Scientist: The target is a Micrococcaceae transcriptional regulator with an XRE-family helix-turn-helix domain. Its sequence is MGDIIAFQPKRLNSEPPLRNVFGSILKETRQKRGERLVEVAQRAAISTQYLSEIERGRKDASSEVFASVARALDMTMFDLTSQAARQLYTTQQSVSGPVCLAA

The starting binder, a 92-residue minibinder, is MSKKEKLPLARLFIFAVFQEDNHEEAIDSLRMILVEELGIKEEVSEFISKLIELKQKKRKARKEGDYAGMAEAKRELEELEEEIERAVESKN

A model of the two together, with the target as the first chain:
């Protein structure tokens, strides 16, 4: 009877830049840990293919799925989200270089 | 960043507050995004208070094995997220 109170997990509906940043963080974290897709996907209880698509930014996912992957990588959702925010801010900062305003 | 990029980040920090025991840093980050990036100065304390109340509702329901109560807290969280989105849209 495990998941009967089924409600559809709400998708994040994130934009491609954010999805790409999340995927990159997850992929880099997995690679630094020396782990394979199949090992992390198994711990997160999702398919290897789905994890691959998440890492590539090709699929949106619910917050619960992101949390499961993060937990499989020994990260909290706060860790994941703050790293993503930091990368997005760094990218935005590089847009307005002080002397490159001639354009 | 545009509003469209910042709102999903706010929603993820909201989720982190709601899901994880250690929530103080997530609350600080959420407040910063709502105030400094999304322009919601006047309503932010109310939104944060509601979020904390919903988290406490969920914690109580989980301790008591009240799965209907946990589901209700999640629905109320979705409503709070929509309320925040409307506030952002009305300011900009």
């Amino acid at each position: 009877m495990g998941d009967i109170i089924a409600f559809q997990p709400k998708r994040l509906n994130s934009e491609p830049p954010l999805r790409n940043v999340f995927g990159s963080i997850l992929k880099e974290t997995r690679q630094k840990r020396g782990e394979r897709l199949v090992e992390v996907a198994q711990r997160a209880a999702i398919s290897t293919q789905y994890l691959s698509e998440i890492e590539r930014g090709r699929k949106d996912a619910s917050s619960e799925v992101f949390a499961s992957v993060a937990r499989a990588l020994d990260m909290t959702m706060f860790d994941l989200t703050s790293q993503a925010a930091r990368q997005l801010y760094t990218t935005q900062q590089s847009v307005s270089g002080p002397v490159c305003l001639a354009a | 960043m545009s509003k469209k990029e910042k709102l999903p980040l706010a929603r993820l920090f909201i989720f982190a507050v709601f899901q994880e025991d250690n929530h103080e840093e997530a609350i600080d980050s959420l407040r910063m995004i709502l105030v400094e990036e999304l322009g919601i100065k006047e309503e932010v304390s109310e939104f944060i208070s509601k979020l904390i109340e919903l988290k406490q509702k969920k914690r109580k329901a989980r301790k008591e094995g009240d799965y209907a109560g946990m589901a209700e807290a999640k629905r109320e969280l979705e409503e709070l997220e929509e309320e925040i989105e409307r506030a952002v849209e009305s300011k900009n």

What is the site like?

Colleague: It is mostly helical, with hydrophobic target residues such as Leu18, Phe22, Met77 and Phe78 among polar ones. Plausible as they may be, all structures and binding effects here are computed, not measured. Each design is compared with the reference, the best so far.

Scientist: Binder Lys4 grazes target Glu15, and Leu9 rests on target Leu18 and Ala85. Do K4Y and L9M leave affinity intact?

Colleague: No, predicted affinity drops sharply, and no reliable complex emerges. Either mutation could be responsible.

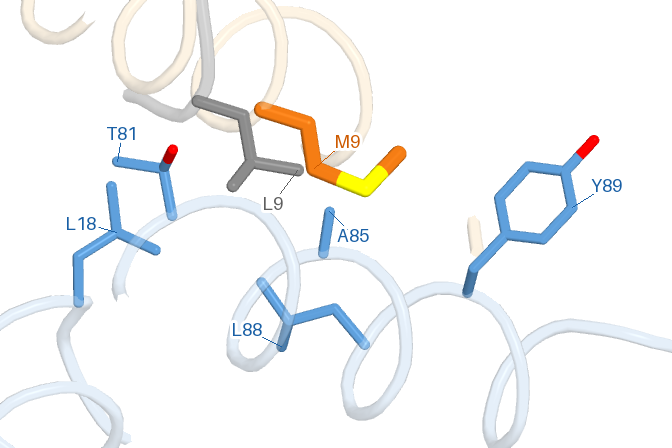
L9M near target Leu18 and Ala85, with the old side chain gray, the new one orange and target residues blue. The close-ups each come from a single predicted structure, whose polar contacts are dashed; the text follows the consensus of the predictions, so the two can differ.

Scientist: Imagine F13H, A26V, S29D and E37R. Binder Phe13 covers target Phe78, Thr81 and Ser82; Ala26 and, faintly, Ser29 meet Phe78; Glu37 meets Tyr89. How would affinity compare?

Colleague: Far lower, as modelled, with no dependable placement. More polar groups around target Phe78 may be costly.

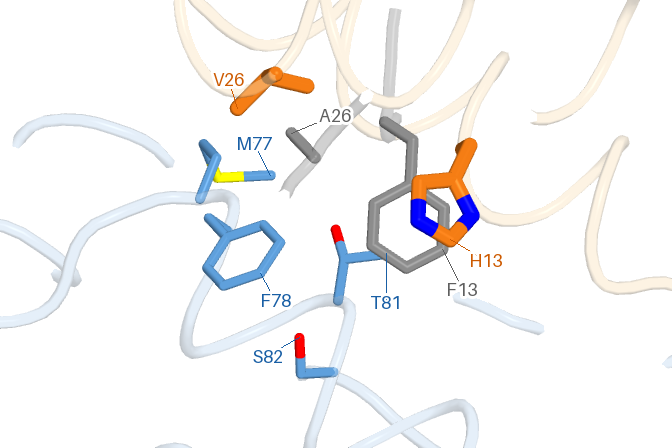
F13H and A26V near target Phe78, Thr81 and Ser82.

Scientist: Binder Leu12 touches the target's own Leu12, Phe22, Met77 and Thr81. Characterise the effect of L12H.

Colleague: Strongly favourable in the prediction, making this the reference. The binder shifts, and His12 contacts target Phe22, Phe66, Met77 and Thr81 while hydrogen-bonding to Ser63. Its polar ring probably suits a hydrophobic pocket with a hydroxyl at the edge.

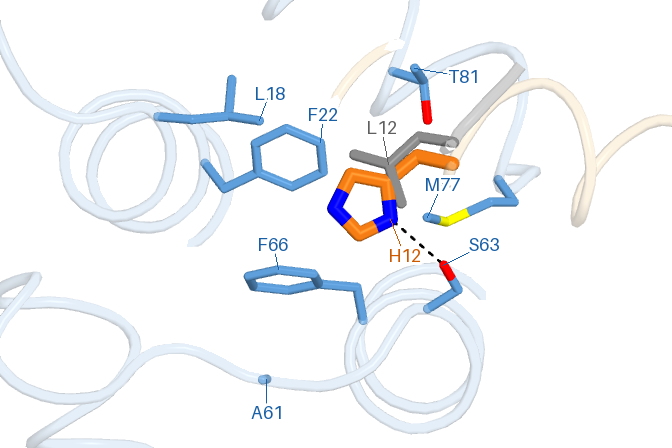
L12H among target Phe22, Ser63, Phe66 and Met77.

Scientist: Binder Leu9 touches target Leu18, Thr81 and Ala85, Glu25 touches Phe78, Glu37 touches Tyr89, and Lys74 pairs with Glu64. Is binding impaired by L9D, E25R, E37R and K74M?

Colleague: Yes, severely, by prediction. The binder moves. Arg37 gains a salt bridge to target Glu15 and Arg25 still meets Phe78, but Met74 loses the Glu64 bridge and Asp9 keeps only Leu18, plausibly a poor neighbour for a charge.

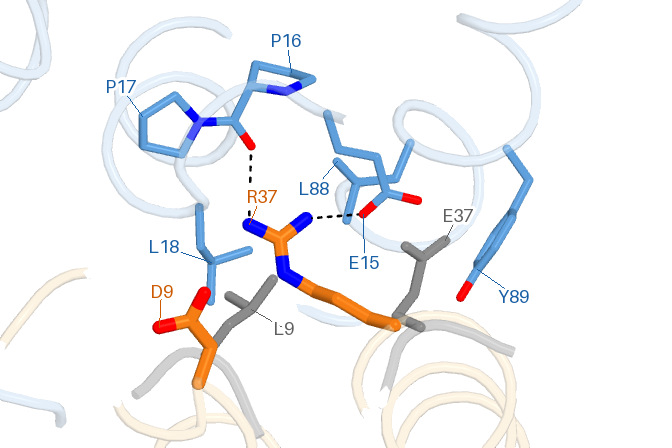
L9D and E37R near target Glu15 and Leu18, with the old binder overlaid on the new placement.

Scientist: Binder Phe15 lies across target Ser63, Glu64 and Ala67. Would F15V raise or lower binding?

Colleague: Lower it greatly, the prediction says, leaving no credible complex. Valine is probably too short to cover that surface.

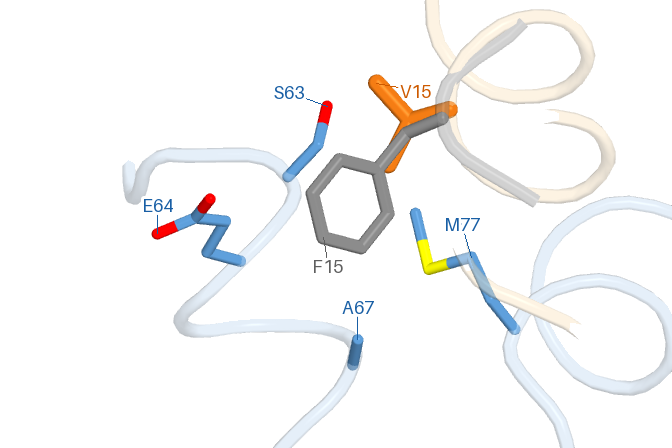
F15V beside target Ser63, Glu64 and Ala67.

Scientist: Binder Met1 touches target Glu15, Leu88 and Tyr89, with a backbone hydrogen bond to Gln92; Glu37 leans on Tyr89. Do M1S and E37K preserve affinity?

Colleague: Yes, predicted affinity is about the same, so the reference stays. Ser1 lets go while Lys37 keeps target Tyr89, suggesting both positions have some latitude.

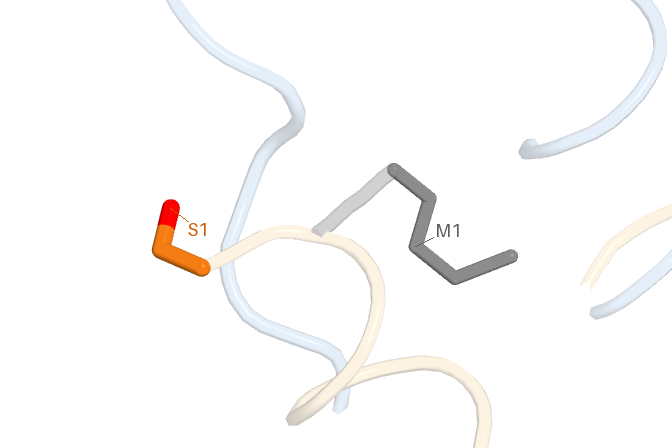
M1S, with the old binder overlaid on the new placement and no target residue near enough to draw.

Scientist: Picture E5W, F15A, A16G and E25L. Binder Glu5 touches target Pro17 and bonds to Leu18's backbone, Phe15 covers Ser63, Glu64 and Ala67, Ala16 meets Met77 and Phe78, and Glu25 meets Phe78. How does affinity compare?

Colleague: It is predicted to be much lower. The binder docks differently: positions 5, 15 and 16 disengage, and Leu25 lands around target Phe22 and Phe66. Trimming two neighbouring side chains may undo the original fit.

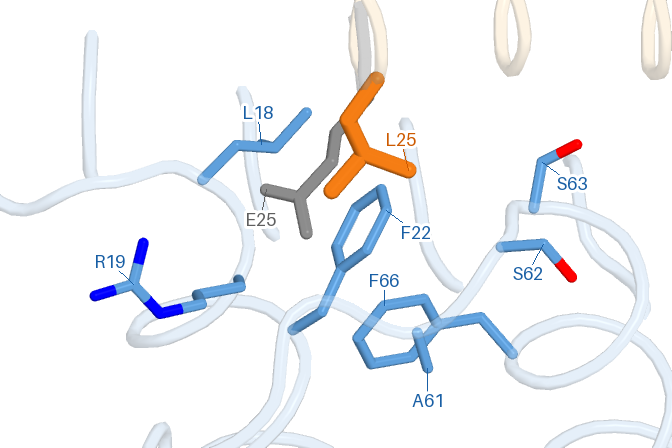
E25L near target Leu18, Phe22 and Phe66, with the old binder overlaid on the new placement.

Scientist: Binder His12 sits in its pocket, bonded to target Ser63, and Glu25 touches Phe78. What is the effect of H12F with E25G?

Colleague: Unfavourable: modelled binding suffers. Phe12 keeps the pocket contacts and adds target Leu18, but cannot hydrogen-bond to Ser63, while Gly25 hardly reaches Phe78. Either loss could matter.

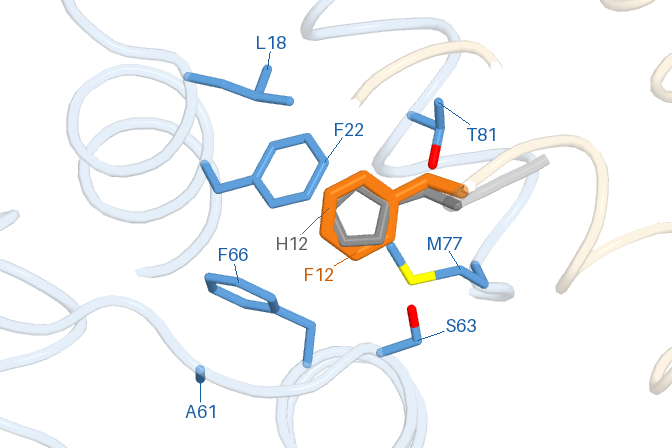
H12F among target Leu18, Phe22, Ser63 and Phe66.

Scientist: Binder Ala16 nestles against target Met77 and Phe78. Does A16V impair binding?

Colleague: Yes, predicted binding weakens. Val16 keeps both neighbours, but binder Leu9 and His12 lose target Thr81. The extra bulk probably nudges the helix away.

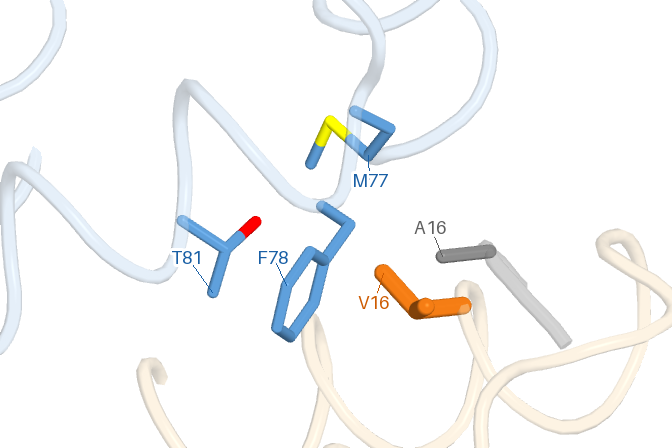
A16V against target Met77 and Phe78.

Scientist: Binder Glu20 touches target Thr76 and Met77 and hydrogen-bonds to the backbone of Met77 and Phe78. Binder Phe13 and Glu25 also meet Phe78, and Phe15 spans Ser63, Glu64 and Ala67. Which way would F13S, F15L, E20F and E25Q move binding?

Colleague: Steeply down, in the model, with no trustworthy arrangement. Two aromatic rings and a hydrogen-bonding carboxylate go at once, so the blame cannot be divided.

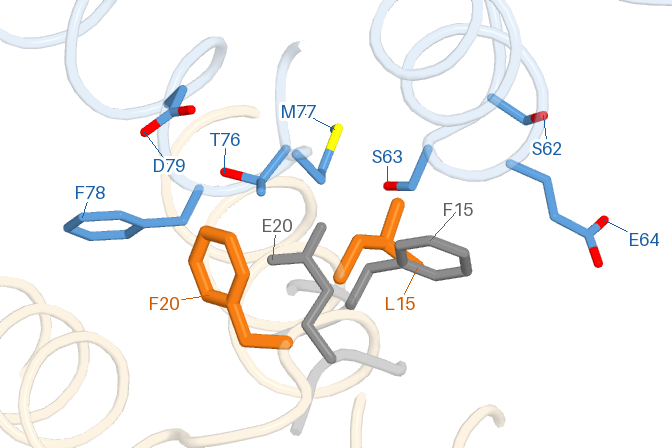
E20F and F15L near target Ser63, Thr76 and Met77, overlaid on the earlier placement.

Scientist: Binder Glu5 touches target Pro17 and bonds to Leu18's backbone; Asp28 has no lasting contact. Does affinity survive E5T and D28R?

Colleague: Predicted affinity actually rises, and this becomes the reference. Thr5 hydrogen-bonds to target Glu15, perhaps a better neighbour for a hydroxyl than for another acid. Arg28 stays off the interface, though a contribution cannot be excluded.

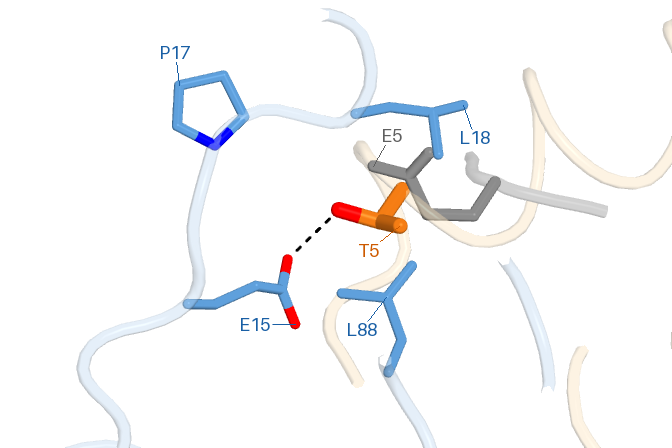
E5T near target Glu15, Pro17 and Leu18.

Scientist: Suppose we add M1L and T5K. Binder Met1 touches target Leu88 and Tyr89, and Thr5 bonds to Glu15. How would affinity compare?

Colleague: Lower, by prediction. Leu1 keeps both contacts and Lys5 forms a salt bridge with target Glu15, but hydrogen bonds from binder Ser2 to Glu15 and Glu37 to Tyr89 disappear. The bridge may not repay those losses.

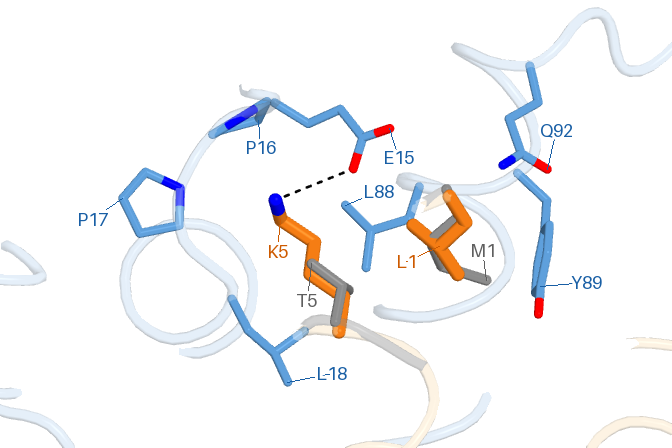
T5K and M1L near target Glu15, Leu88 and Tyr89.

Scientist: Binder Ser2 bonds to target Glu15 and Glu37 to Tyr89, while Phe13 and Ala16 both meet Phe78. Characterise S2G, F13M, A16F and E37S.

Colleague: Very unfavourable as computed, with no convincing complex. Phenylalanine may overcrowd position 16, as valine seems to, though that mutation is not isolated here.

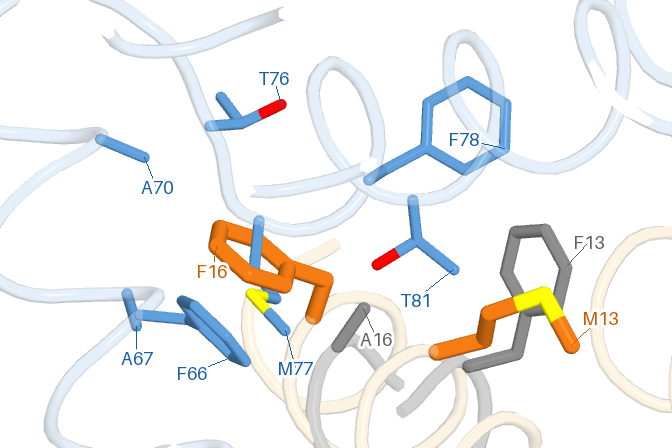
F13M and A16F near target Met77, Phe78 and Thr81, overlaid on the earlier placement.

Scientist: Binder Thr5 holds target Glu15, Phe13 covers Phe78, Phe15 covers Ala67, and Glu20 grips the backbone of Met77 and Phe78. Do T5N, F13Y, F15R and E20Q impair binding?

Colleague: Yes, heavily, in the prediction, and the binder finds no reliable placement. Altering four contact positions together obscures the cause.

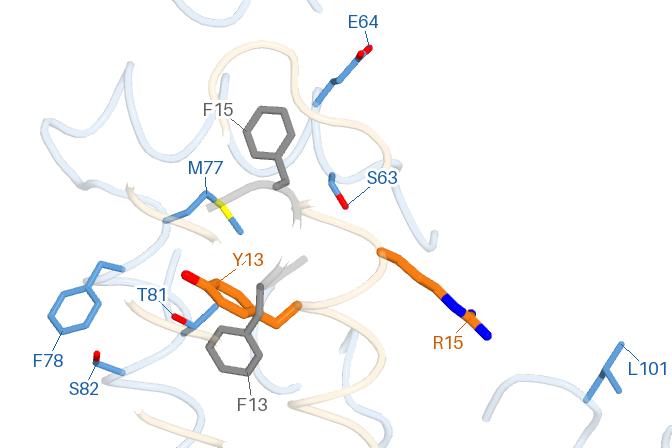
F13Y and F15R near target Glu64, Phe78 and Ser82.

Scientist: Take binder Glu20, with those backbone hydrogen bonds. Would E20D alone raise or lower binding?

Colleague: It is expected to lower it greatly. Asp20 only brushes target Thr76 and Phe78, the bonds vanish, and binder Lys74 loses Glu64. The shorter side chain seems not to reach in this setting.

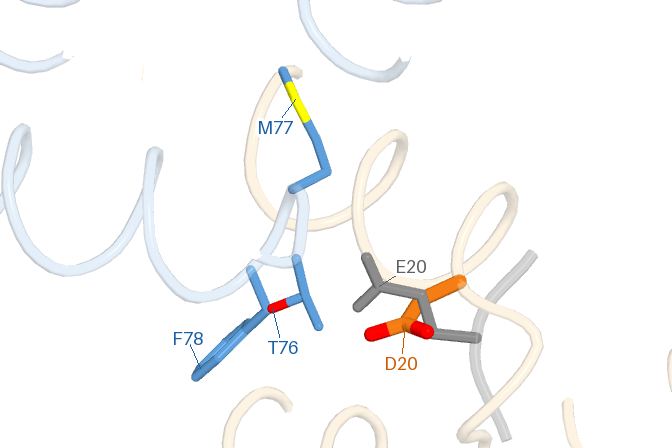
E20D beside target Thr76, Met77 and Phe78.

Scientist: Binder Met1 touches target Leu88 and Tyr89, Gln19 has no stable partner, Glu20 bonds to the backbone, and Met32 grazes Tyr89. Do M1P, Q19V, E20D and M32R leave affinity intact?

Colleague: Predicted affinity actually improves, giving a new reference. Pro1 keeps both contacts, Val19 skims target Met77, and Arg32 makes no lasting contact. Here Asp20 does bond to the backbone of Met77 and Phe78. Neighbouring Val19 might help position it, but the contacts do not explain the gain.

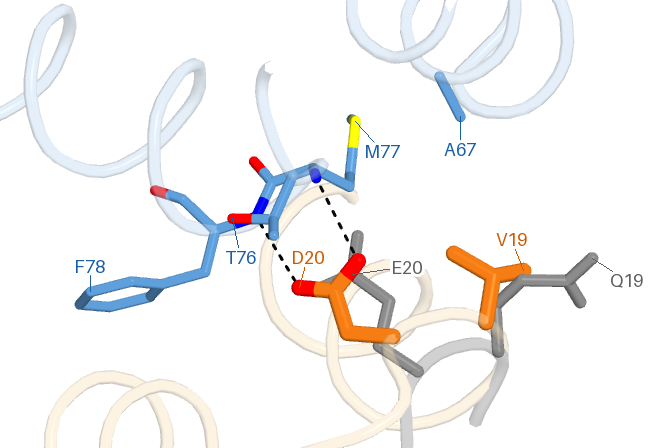
E20D and Q19V near target Thr76, Met77 and Phe78.

Scientist: Which design is best overall?

Colleague: That last one, predicted to bind far better than the start. It carries M1P, E5T, L12H, Q19V, E20D, D28R and M32R: PSKKTKLPLARHFIFAVFVDDNHEEAIRSLRRILVEELGIKEEVSEFISKLIELKQKKRKARKEGDYAGMAEAKRELEELEEEIERAVESKN

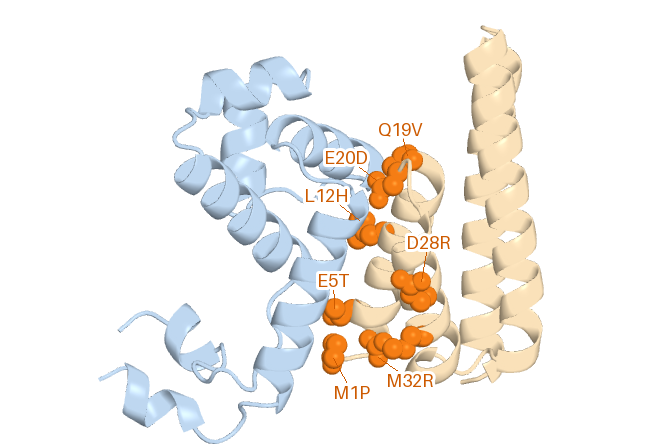
The final complex, with the target pale blue, the binder pale orange and side chains changed from the start as orange spheres.

Scientist: So what does this target want from a binder?

Colleague: The predictions favour a first helix with His12 in the target's Phe22 pocket, bonded to Ser63, Phe15 across Ser63, Glu64 and Ala67, and small Ala16 against Met77 and Phe78. They also favour an acid at binder position 20 that reaches the target backbone, with aspartate succeeding only alongside other mutations. Binder Leu9, Phe13 and the hydroxyls of Ser2 and Thr5 near target Glu15 look worth keeping, though none is tested alone. Avoid shrinking position 15, enlarging position 16, or assuming that a new salt bridge means stronger predicted binding.